# Shaping a minibinder against lumazine synthase

The surface this binder covers is a stretch of helix and a neighbouring loop on 6,7-dimethyl-8-ribityllumazine synthase from Actinomycetes, an enzyme of riboflavin biosynthesis.

Target sequence: MSKEGLPEISVNGKGRKVAVIAAQWYGKVTDALTERASQTLEEAGAEVTVVRVPGTFELPVACARLADKFDAMIALGVVVRGGTPHFDYVCEGATQGLIQVMVDTGKPIGFGVLTCNTEQEAIDRSGLPGSAEDKGREAAEAVLATLEAIESV

Starting binder, 93 residues: DEEVREEVKAIAEEVAEDYVEYKETGDKEEFKEIMEEAFADLLDKYENKEYEEYFNTKDKSAAIYIEFKDGSYFVYFMDDYVRLNGKVIVERV

The two are predicted to dock like this:
């Protein structure tokens, strides 16, 4: 018996079109997030389209413009706290913007925006080989599970 | 850029055979040296800003992140696939 109680992916993406929208900023992390999210969606049977935007602040407008073409979206970005006061504005702006798009469109957006104090914290959550967590996969799994729950009623 | 992407792709395809051997032997340092040698000329040809390698010794996955002045490239080795920026470029390695 393999690991008890740990089934394979339990999400189903068949027939779904999902856009993965990822920031270019902090590419080593956002490229990994993109790979992990895309692979998770493809393994679940979804059709994946990848879109790159300059940074985390651009995620809401991209999701808003793409919503009509997709069943769901995944927003991927990294914001690392630095010495600038803009960290909080970017994090809050992106989060509130993505929430607004979800409410306005009724479509789930997988939230893969990492807001971290250090670059290492982002790497540790990226799904890069050896990382402790896999936030790209988690965002993809969450979006598919959400679609399934909504449509079961 | 398309030209740079095709050069990265060609090198990653060449290294795919060595990834098969790494999966079998677990020799991370040998595969690391092979990748570094394979990409060396490309990294010199284009203004390389960053080159990083990542390994997971449990599942034998590996990745290379390369940043040039005008773009970035992520090569991901896992299971039977090699992917470049999310697109499968080699199947059944």
């Amino acid at each position: 018996m393999s690991k008890e109680g740990l089934p394979e992916i339990s999400v189903n993406g068949k027939g779904r079109k999902v856009a993965v929208i990822a920031a270019q900023w902090y590419g080593k992390v956002t490229d990994a997030l993109t790979e992990r999210a895309s692979q998770t969606l493809e393994e679940a049977g979804a059709e994946v389209t990848v879109v790159r935007v300059p940074g985390t602040f651009e995620l809401p407008v991209a999701c808003a413009r793409l919503a009509d073409k997709f069943d769901a979206m995944i927003a991927l970005g990294v914001v690392v706290r630095g010495g600038t006061p803009h960290f909080d504005y970017v994090c809050e702006g992106a989060t509130q913007g993505l929430i607004q798009v979800m409410v306005d469109t009724g479509k789930p957006i997988g939230f893969g925006v990492l807001t971290c104090n250090t670059e290492q914290e982002a790497i540790d959550r990226s799904g890069l080989p050896g990382s402790a967590e896999d936030k790209g996969r988690e965002a993809a799994e969450a979006v598919l599970a959400t679609l399934e729950a909504i449509e079961s009623v | 850029d398309e030209e740079v992407r095709e050069e990265v792709k060609a090198i990653a395809e060449e290294v795919a055979e060595d990834y098969v051997e790494y999966k079998e032997t677990g020799d991370k340092e040998e595969f690391k040296e092979i990748m570094e040698e394979a990409f060396a000329d490309l990294l010199d040809k284009y203004e390389n800003k960053e080159y990083e390698e990542y390994f997971n010794t449990k599942d034998k996955s590996a990745a290379i992140y390369i940043e040039f002045k005008d773009g970035s490239y992520f090569v991901y080795f896992m299971d039977d696939y090699v992917r470049l920026n999310g697109k499968v470029i080699v199947e059944r390695v």

On the target, the helical residues G27, K28, D31, A32, E35, R36 and Q39 mix small side chains with charged and polar ones. Nearby lie E119 and I123, also helical, and a loop made of G127, L128, P129 and G130. The binder meets this surface with its β-strands.

All structures here, and the effects of all mutations, are inferred by computation rather than measured. Each step mutates the incumbent, the best design so far, and is compared with it.

## Step 1: E52D

After E52D, the binder is predicted to hold on to the target more tightly than the starting design does. Position 52, on the binder's first strand, forms a salt bridge with target K28 both before and after. What changes is that binder Y54 now lies against K28 and hydrogen-bonds to it, so the shorter acid may hold the lysine where its neighbour can reach it. E52D is carried forward.

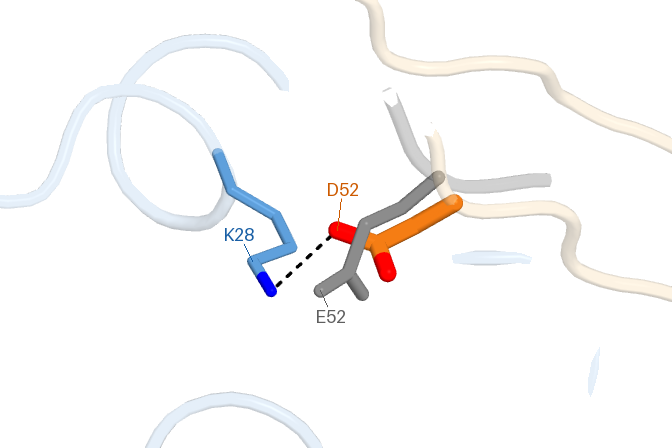
E52D beside target K28, with the old side chain in gray, the new one in orange and the target in blue. Here and below, any dashes link polar atoms that lie close in one sampled model; the text goes by what most predictions agree on, which may be fewer bonds.

## Step 2: N56D+S72N

The binder with N56D+S72N should bind far less avidly than the incumbent. Binder N56 rests against target P129 and G130, and S72 grazes target D31, but the variant cannot be placed reliably on the target. A new charge against an uncharged loop could be costly, though the two mutations are not separated here. Neither is kept.

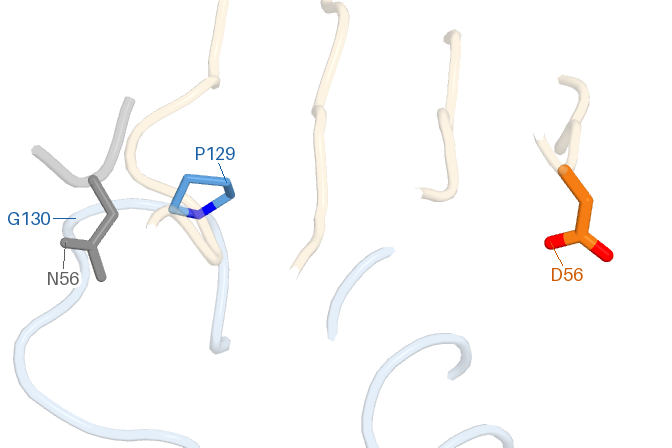
N56D laid onto the earlier design's pose, with target P129 and G130.

## Step 3: E50F+F55Y

Built from the incumbent, the E50F+F55Y variant is predicted to be the weaker binder. Binder E50 forms a salt bridge with target K28, while sitting near the like-charged target E119; F50 only leans against the lysine. Position 55 skims target P129 and G130 with either ring. Binder Y76 gains a hydrogen bond to the backbone of target G127, but the lost charge pair plausibly matters more. The incumbent stays.

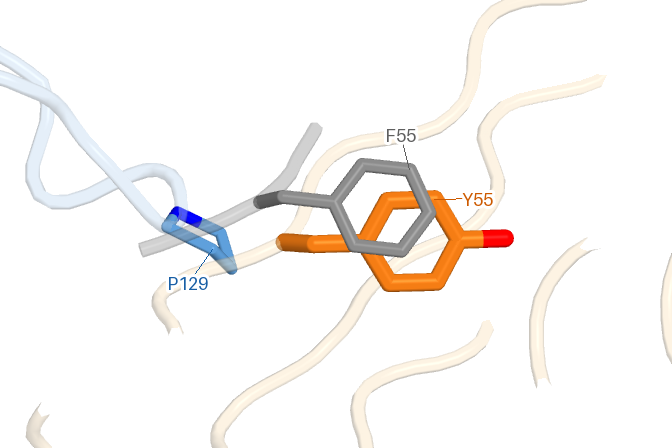
F55Y next to target P129.

## Step 4: R83F

Taken alone, R83F is expected to make binding much weaker than the incumbent's. R83, on the binder's fourth strand, lies along target E35 and forms salt bridges with E35 and E42. With phenylalanine there, no dependable binding arrangement emerges. The likely reason is that a nonpolar ring offers these acids neither a countercharge nor a hydrogen bond donor. Arginine stays.

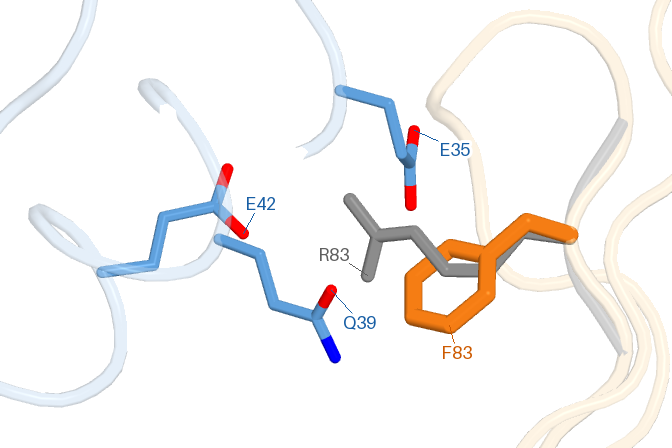
R83F laid onto the earlier design's pose, with target E35, Q39 and E42.

## Step 5: Y76F

After Y76F, the modelled binder holds the target more loosely than the incumbent does. Y76, on the third strand, touches both target E35 and P129, spanning helix and loop, whereas F76 makes no lasting contact. The binder shifts: its Y73, V75 and F77 meet the target helix, while Y65 and F74 lose contacts there. Only a hydroxyl is removed, which suggests that this group helps set the binder's position. Tyrosine stays.

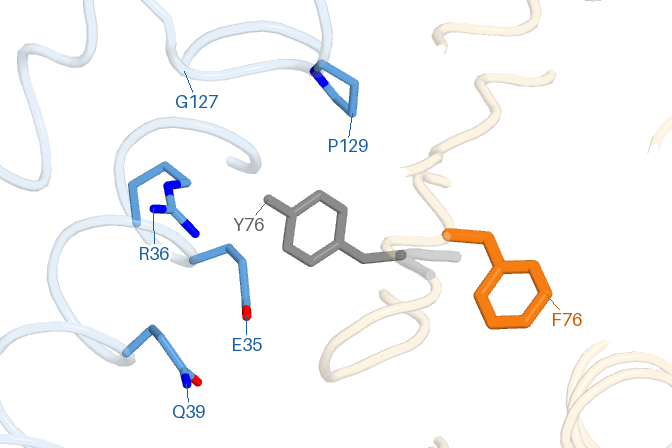
Y76F among target E35, R36, Q39, G127 and P129.

## Step 6: Y54F

The binder with Y54F is expected to bind more avidly than the incumbent. The ring loses its hydrogen bond to target K28 but still nestles against K28, L128 and P129, and binder D52 now fits closely against the lysine. A plain ring may better suit a site lined by leucine, proline and the lysine's hydrocarbon stem. The same substitution thus has opposite effects at positions 54 and 76. Y54F is carried forward.

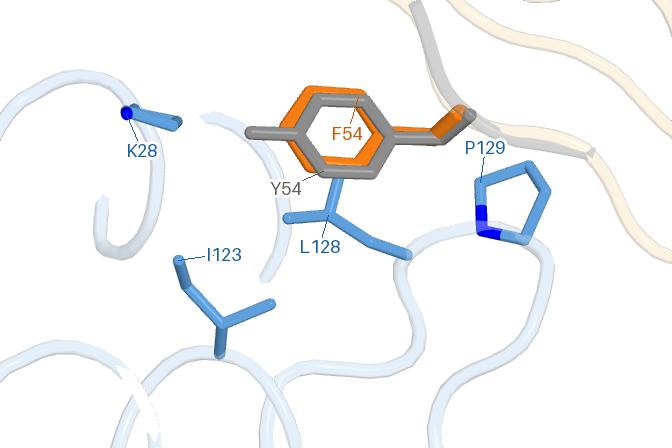
Y54F with target K28, I123, L128 and P129.

## Step 7: Y81R

The Y81R variant is computed to be neither stronger nor weaker than the incumbent. Position 81 is on the binder's fourth strand, and neither side chain engages the target consistently, which probably explains why so large a chemical change passes unnoticed. The incumbent is unchanged.

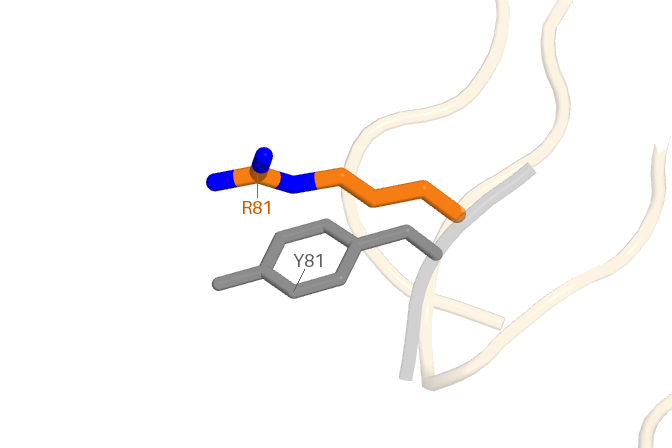
Y81R, with no target residue close enough to be drawn.

## Step 8: S61T+Y76F+I89V

Taken together, S61T+Y76F+I89V is predicted to bind far less tightly than the incumbent. Beforehand, S61 on the second strand sits against target P129, Y76 contacts target E35, Q39 and P129, and I89 on the fifth strand has no regular target partner. The variant's placement is uncertain. Y76F is a suspect, given step 5, but its share of this larger loss is unknown. The set is dropped.

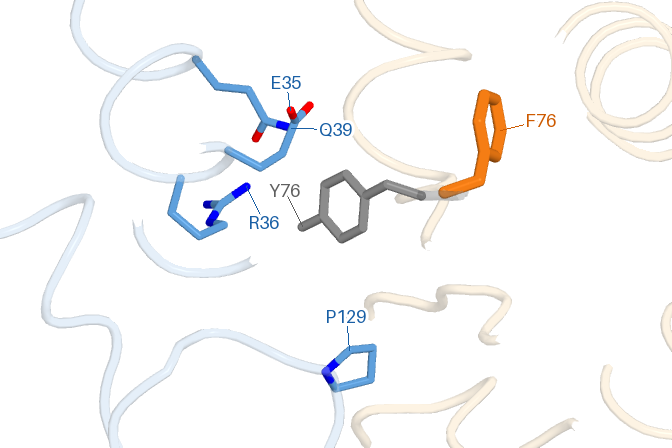
Y76F with target E35, R36, Q39 and P129.

## Step 9: S61T+S72N+M78E

After S61T+S72N+M78E, the binder's predicted hold is much looser than the incumbent's. The mutations alter the contact of S61 with target P129 and the glancing contacts of the third strand's S72 and M78 with target D31 and R36, respectively. There is no trustworthy complex from which to read new contacts, so the cause stays open. The incumbent stands.

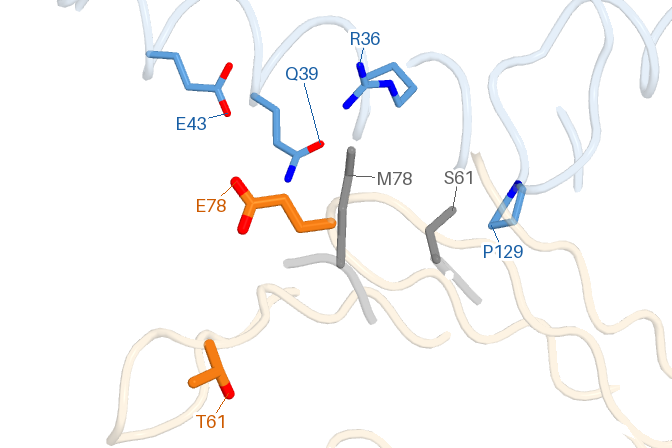
M78E and S61T laid onto the earlier design's pose, with target R36, Q39, E43 and P129.

## Step 10: A12T+S61T

The binder with A12T+S61T is expected to bind far less avidly than the incumbent. It finds no convincing seat on the target. A12, in the binder's first helix, is outside the interface, so one reading is that threonine's extra methyl at 61 fits poorly beside target P129 in this particular sequence. An effect of A12T on the fold is also possible. Both are discarded.

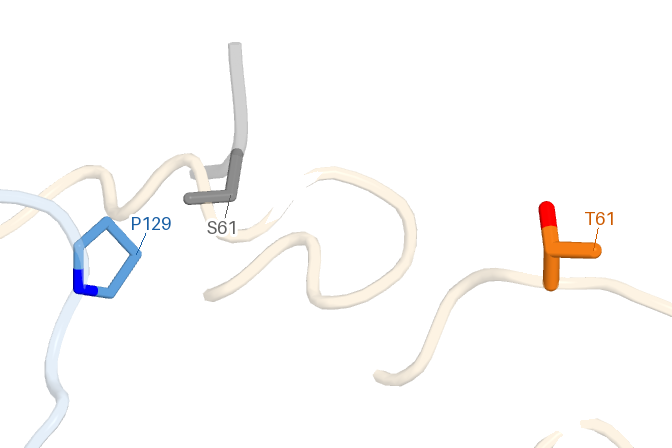
S61T laid onto the earlier design's pose, beside target P129.

## Step 11: S61T+F74L+D80S

Built from the incumbent, S61T+F74L+D80S is modelled as by far the weaker binder. F74, on the third strand, covers target D31, A32, E35 and L128; L74 keeps none of these, and T61 only brushes P129. S80, in a binder loop, just reaches target E35 and Q39. The binder shifts, bringing its Y73 and F77 onto the target helix as in step 5. That displacement may explain the loss, but cannot be assigned to one mutation. The incumbent remains.

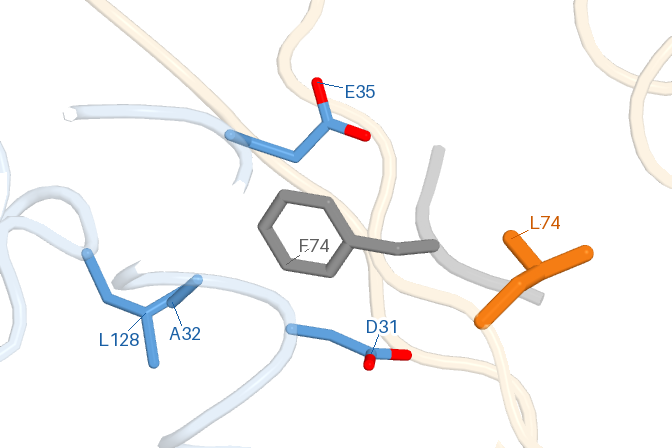
F74L with target D31, A32, E35 and L128.

## Step 12: S72N+F74L

As a pair, S72N+F74L is predicted to bind more tightly than the incumbent. N72 lightly touches target G27 as well as D31, and L74 sits on D31 and A32, giving up the ring's reach to E35 and L128. Binder Y65 and Y76 gain hydrogen bonds to the target backbone at K28 and G127, respectively, although D52 fits less closely against K28.

The smaller leucine may let the strands settle so that those bonds form. Both mutations appear earlier in losing sets, which shows how little a failed combination says about each member. Both are carried forward.

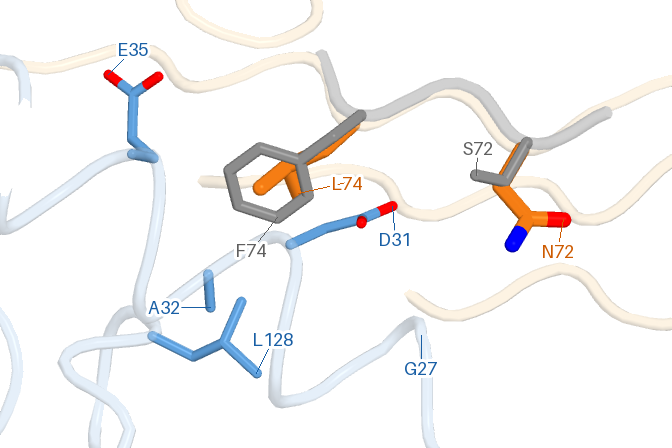
F74L and S72N with target G27, D31, A32, E35 and L128.

## Step 13: A62W+Y65H

After A62W+Y65H, the binder is predicted to hold on about as tightly as the incumbent does. On the second strand, position 62 stays at the fringe of target P129 despite its new bulk. H65 still lies against target K28, but trades the backbone hydrogen bond there for one to G27 and also bonds to D31. Binder D52, F54 and N72 gain contacts with target K28, I123 and D31, respectively. The contacts do not explain why these additions bring no gain, and the pair is not kept.

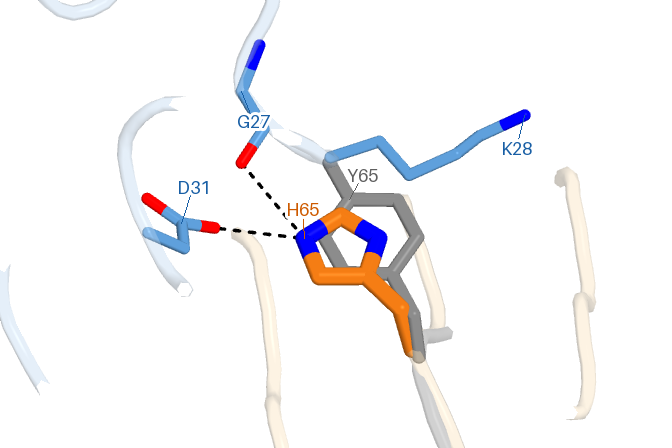
Y65H with target G27, K28 and D31.

## Step 14: M78E+R92D

The binder with M78E+R92D is expected to bind more avidly than the incumbent. M78 simply rests against target R36, whereas E78 forms a salt bridge with it. Position 92, in a binder loop, stays off the target. Binder D52 regains its close fit to target K28, while R83 loses contacts with target E35 and Q39, including the E35 salt bridge. The new charge pair is the most direct explanation, though R92D could contribute, and both are carried forward.

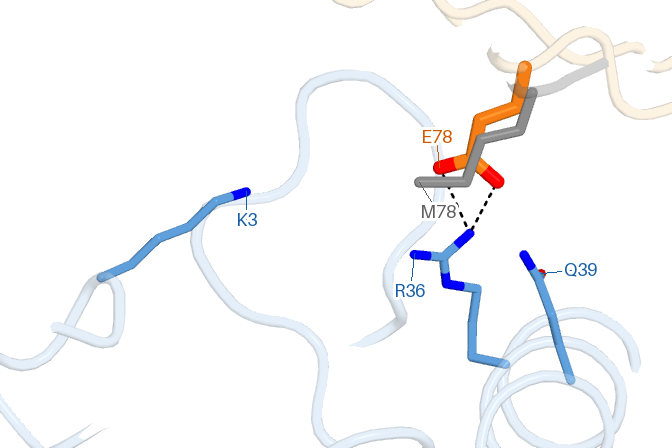
M78E with target K3, R36 and Q39.

## Step 15: V8I

The V8I variant is modelled as neither a stronger nor a weaker binder than the incumbent. It adds a carbon in the binder's first helix, where neither valine nor isoleucine maintains contact with the target, so the interface probably feels little change. Valine stays.

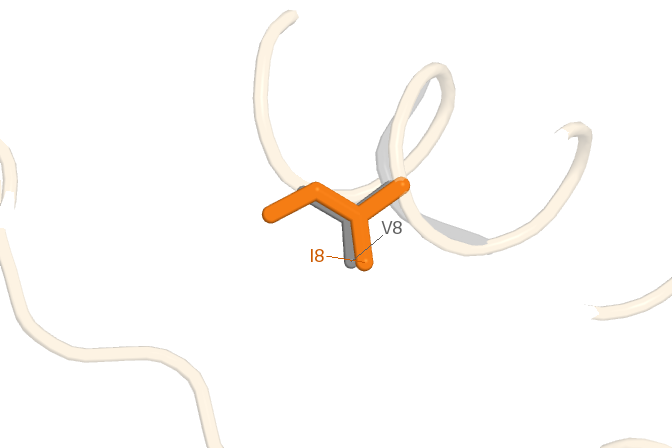
V8I, with no target residue near enough to show.

## Step 16: F55A+S61T+Y81R

Taken together, F55A+S61T+Y81R is predicted to bind more tightly than the incumbent. F55 skims target P129 and G130, and A55 skims only P129. T61 sits against P129 as serine does, R81 remains unengaged, and binder Y65 gains contact with target D31.

Every earlier set containing S61T fares much worse, and Y81R alone is neutral in step 7. Removing the ring at 55 may make room for threonine, or the mutations accepted since may accommodate it; the contacts do not decide. All three are carried forward.

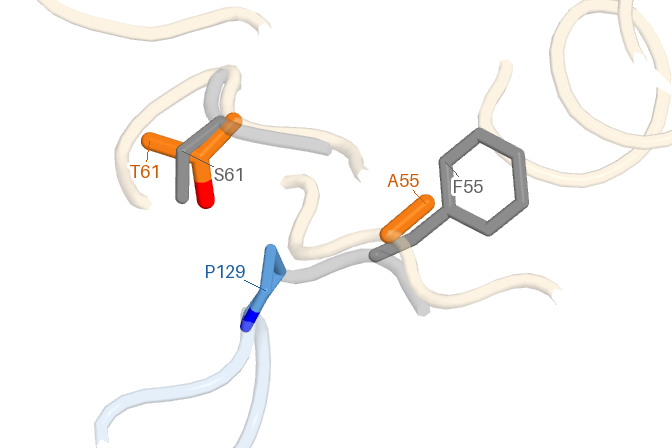
S61T and F55A beside target P129.

## Step 17: E17P+I64V+I66L

After E17P+I64V+I66L, the computed hold on the target is about as tight as the incumbent's. Position 17 in the first helix and positions 64 and 66 on the second strand have no persistent target contacts before or after. Proline often disrupts a helix, but no such cost shows in predicted binding. The set is not adopted.

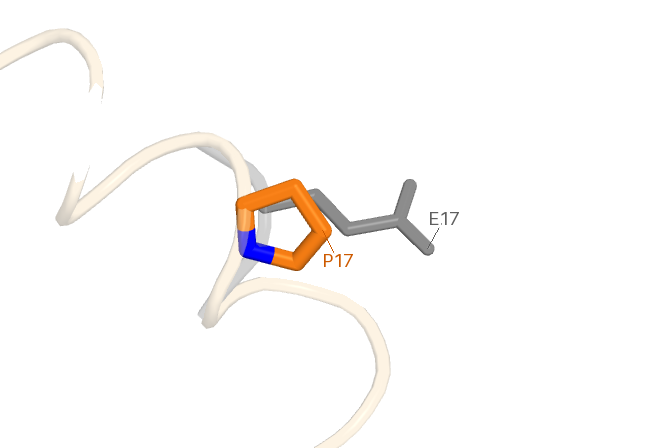
E17P, with no target residue within drawing distance.

## Step 18: E36K+I64V

The binder with E36K+I64V is expected to bind about as avidly as the incumbent. Neither the charge reversal in the binder's second helix nor the smaller side chain at 64 creates a target contact. Binder L74 and R83 come to lie against target E35, without evident benefit. The incumbent stays.

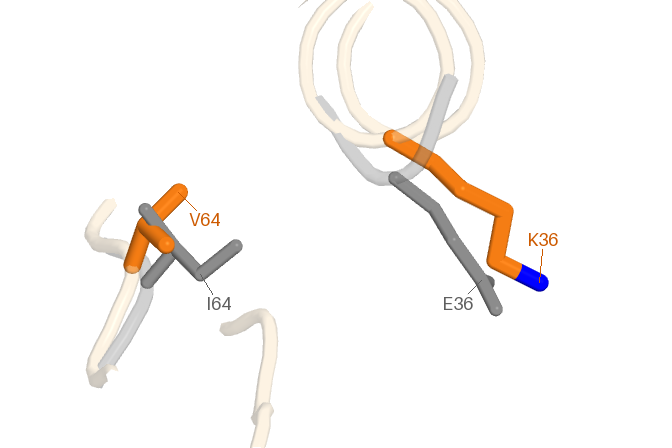
E36K and I64V, with no target residue close enough to appear.

## What this target wants from a binder

The best design overall comes from step 16 and carries E52D+Y54F+F55A+S61T+S72N+F74L+M78E+Y81R+R92D. It is predicted to bind far better than the start, and its interface is modelled with confidence.

Final sequence: DEEVREEVKAIAEEVAEDYVEYKETGDKEEFKEIMEEAFADLLDKYENKEYDEFANTKDKTAAIYIEFKDGNYLVYFEDDRVRLNGKVIVEDV

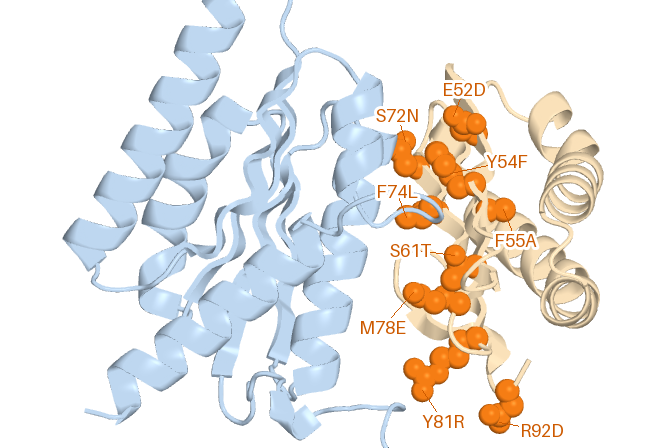
The whole final complex, with the target in pale blue, the binder in pale orange and side chains that differ from the start as orange spheres.

Around target K28, the predictions favor acids at binder positions 50 and 52, with aspartate preferred at 52, and a nonpolar phenylalanine at 54 that also reaches L128 and P129. Target P129 is further surrounded by the binder's compact, uncharged N56, T61 and A63, although threonine at 61 succeeds only in the setting of step 16.

Along the target helix, they favor hydrogen-bonding side chains at binder positions 65 and 72: Y65 bonds to the backbone of K28, and N72 to D31. Leucine at 74, accepted together with N72, covers target A32. Position 76 calls for tyrosine, which spans target E35 and P129 and bonds to the backbone of G127. Farther along, opposite charges pair up, binder E78 with target R36 and binder R83 with target E35. R83 also hydrogen-bonds to Q39, despite lying near the like-charged R36, and the backbone of binder G86 bonds to E35.

The predictions argue against removing the hydroxyl at 76 or replacing the arginine at 83 with phenylalanine. Less certainly, since each comes with another mutation, they disfavor losing the acid at 50 or adding one at 56. Steps that change only residues outside the interface leave predicted binding about where it is, while mutations at 61, 72, 74 and 78 need to be judged together with the sequence around them.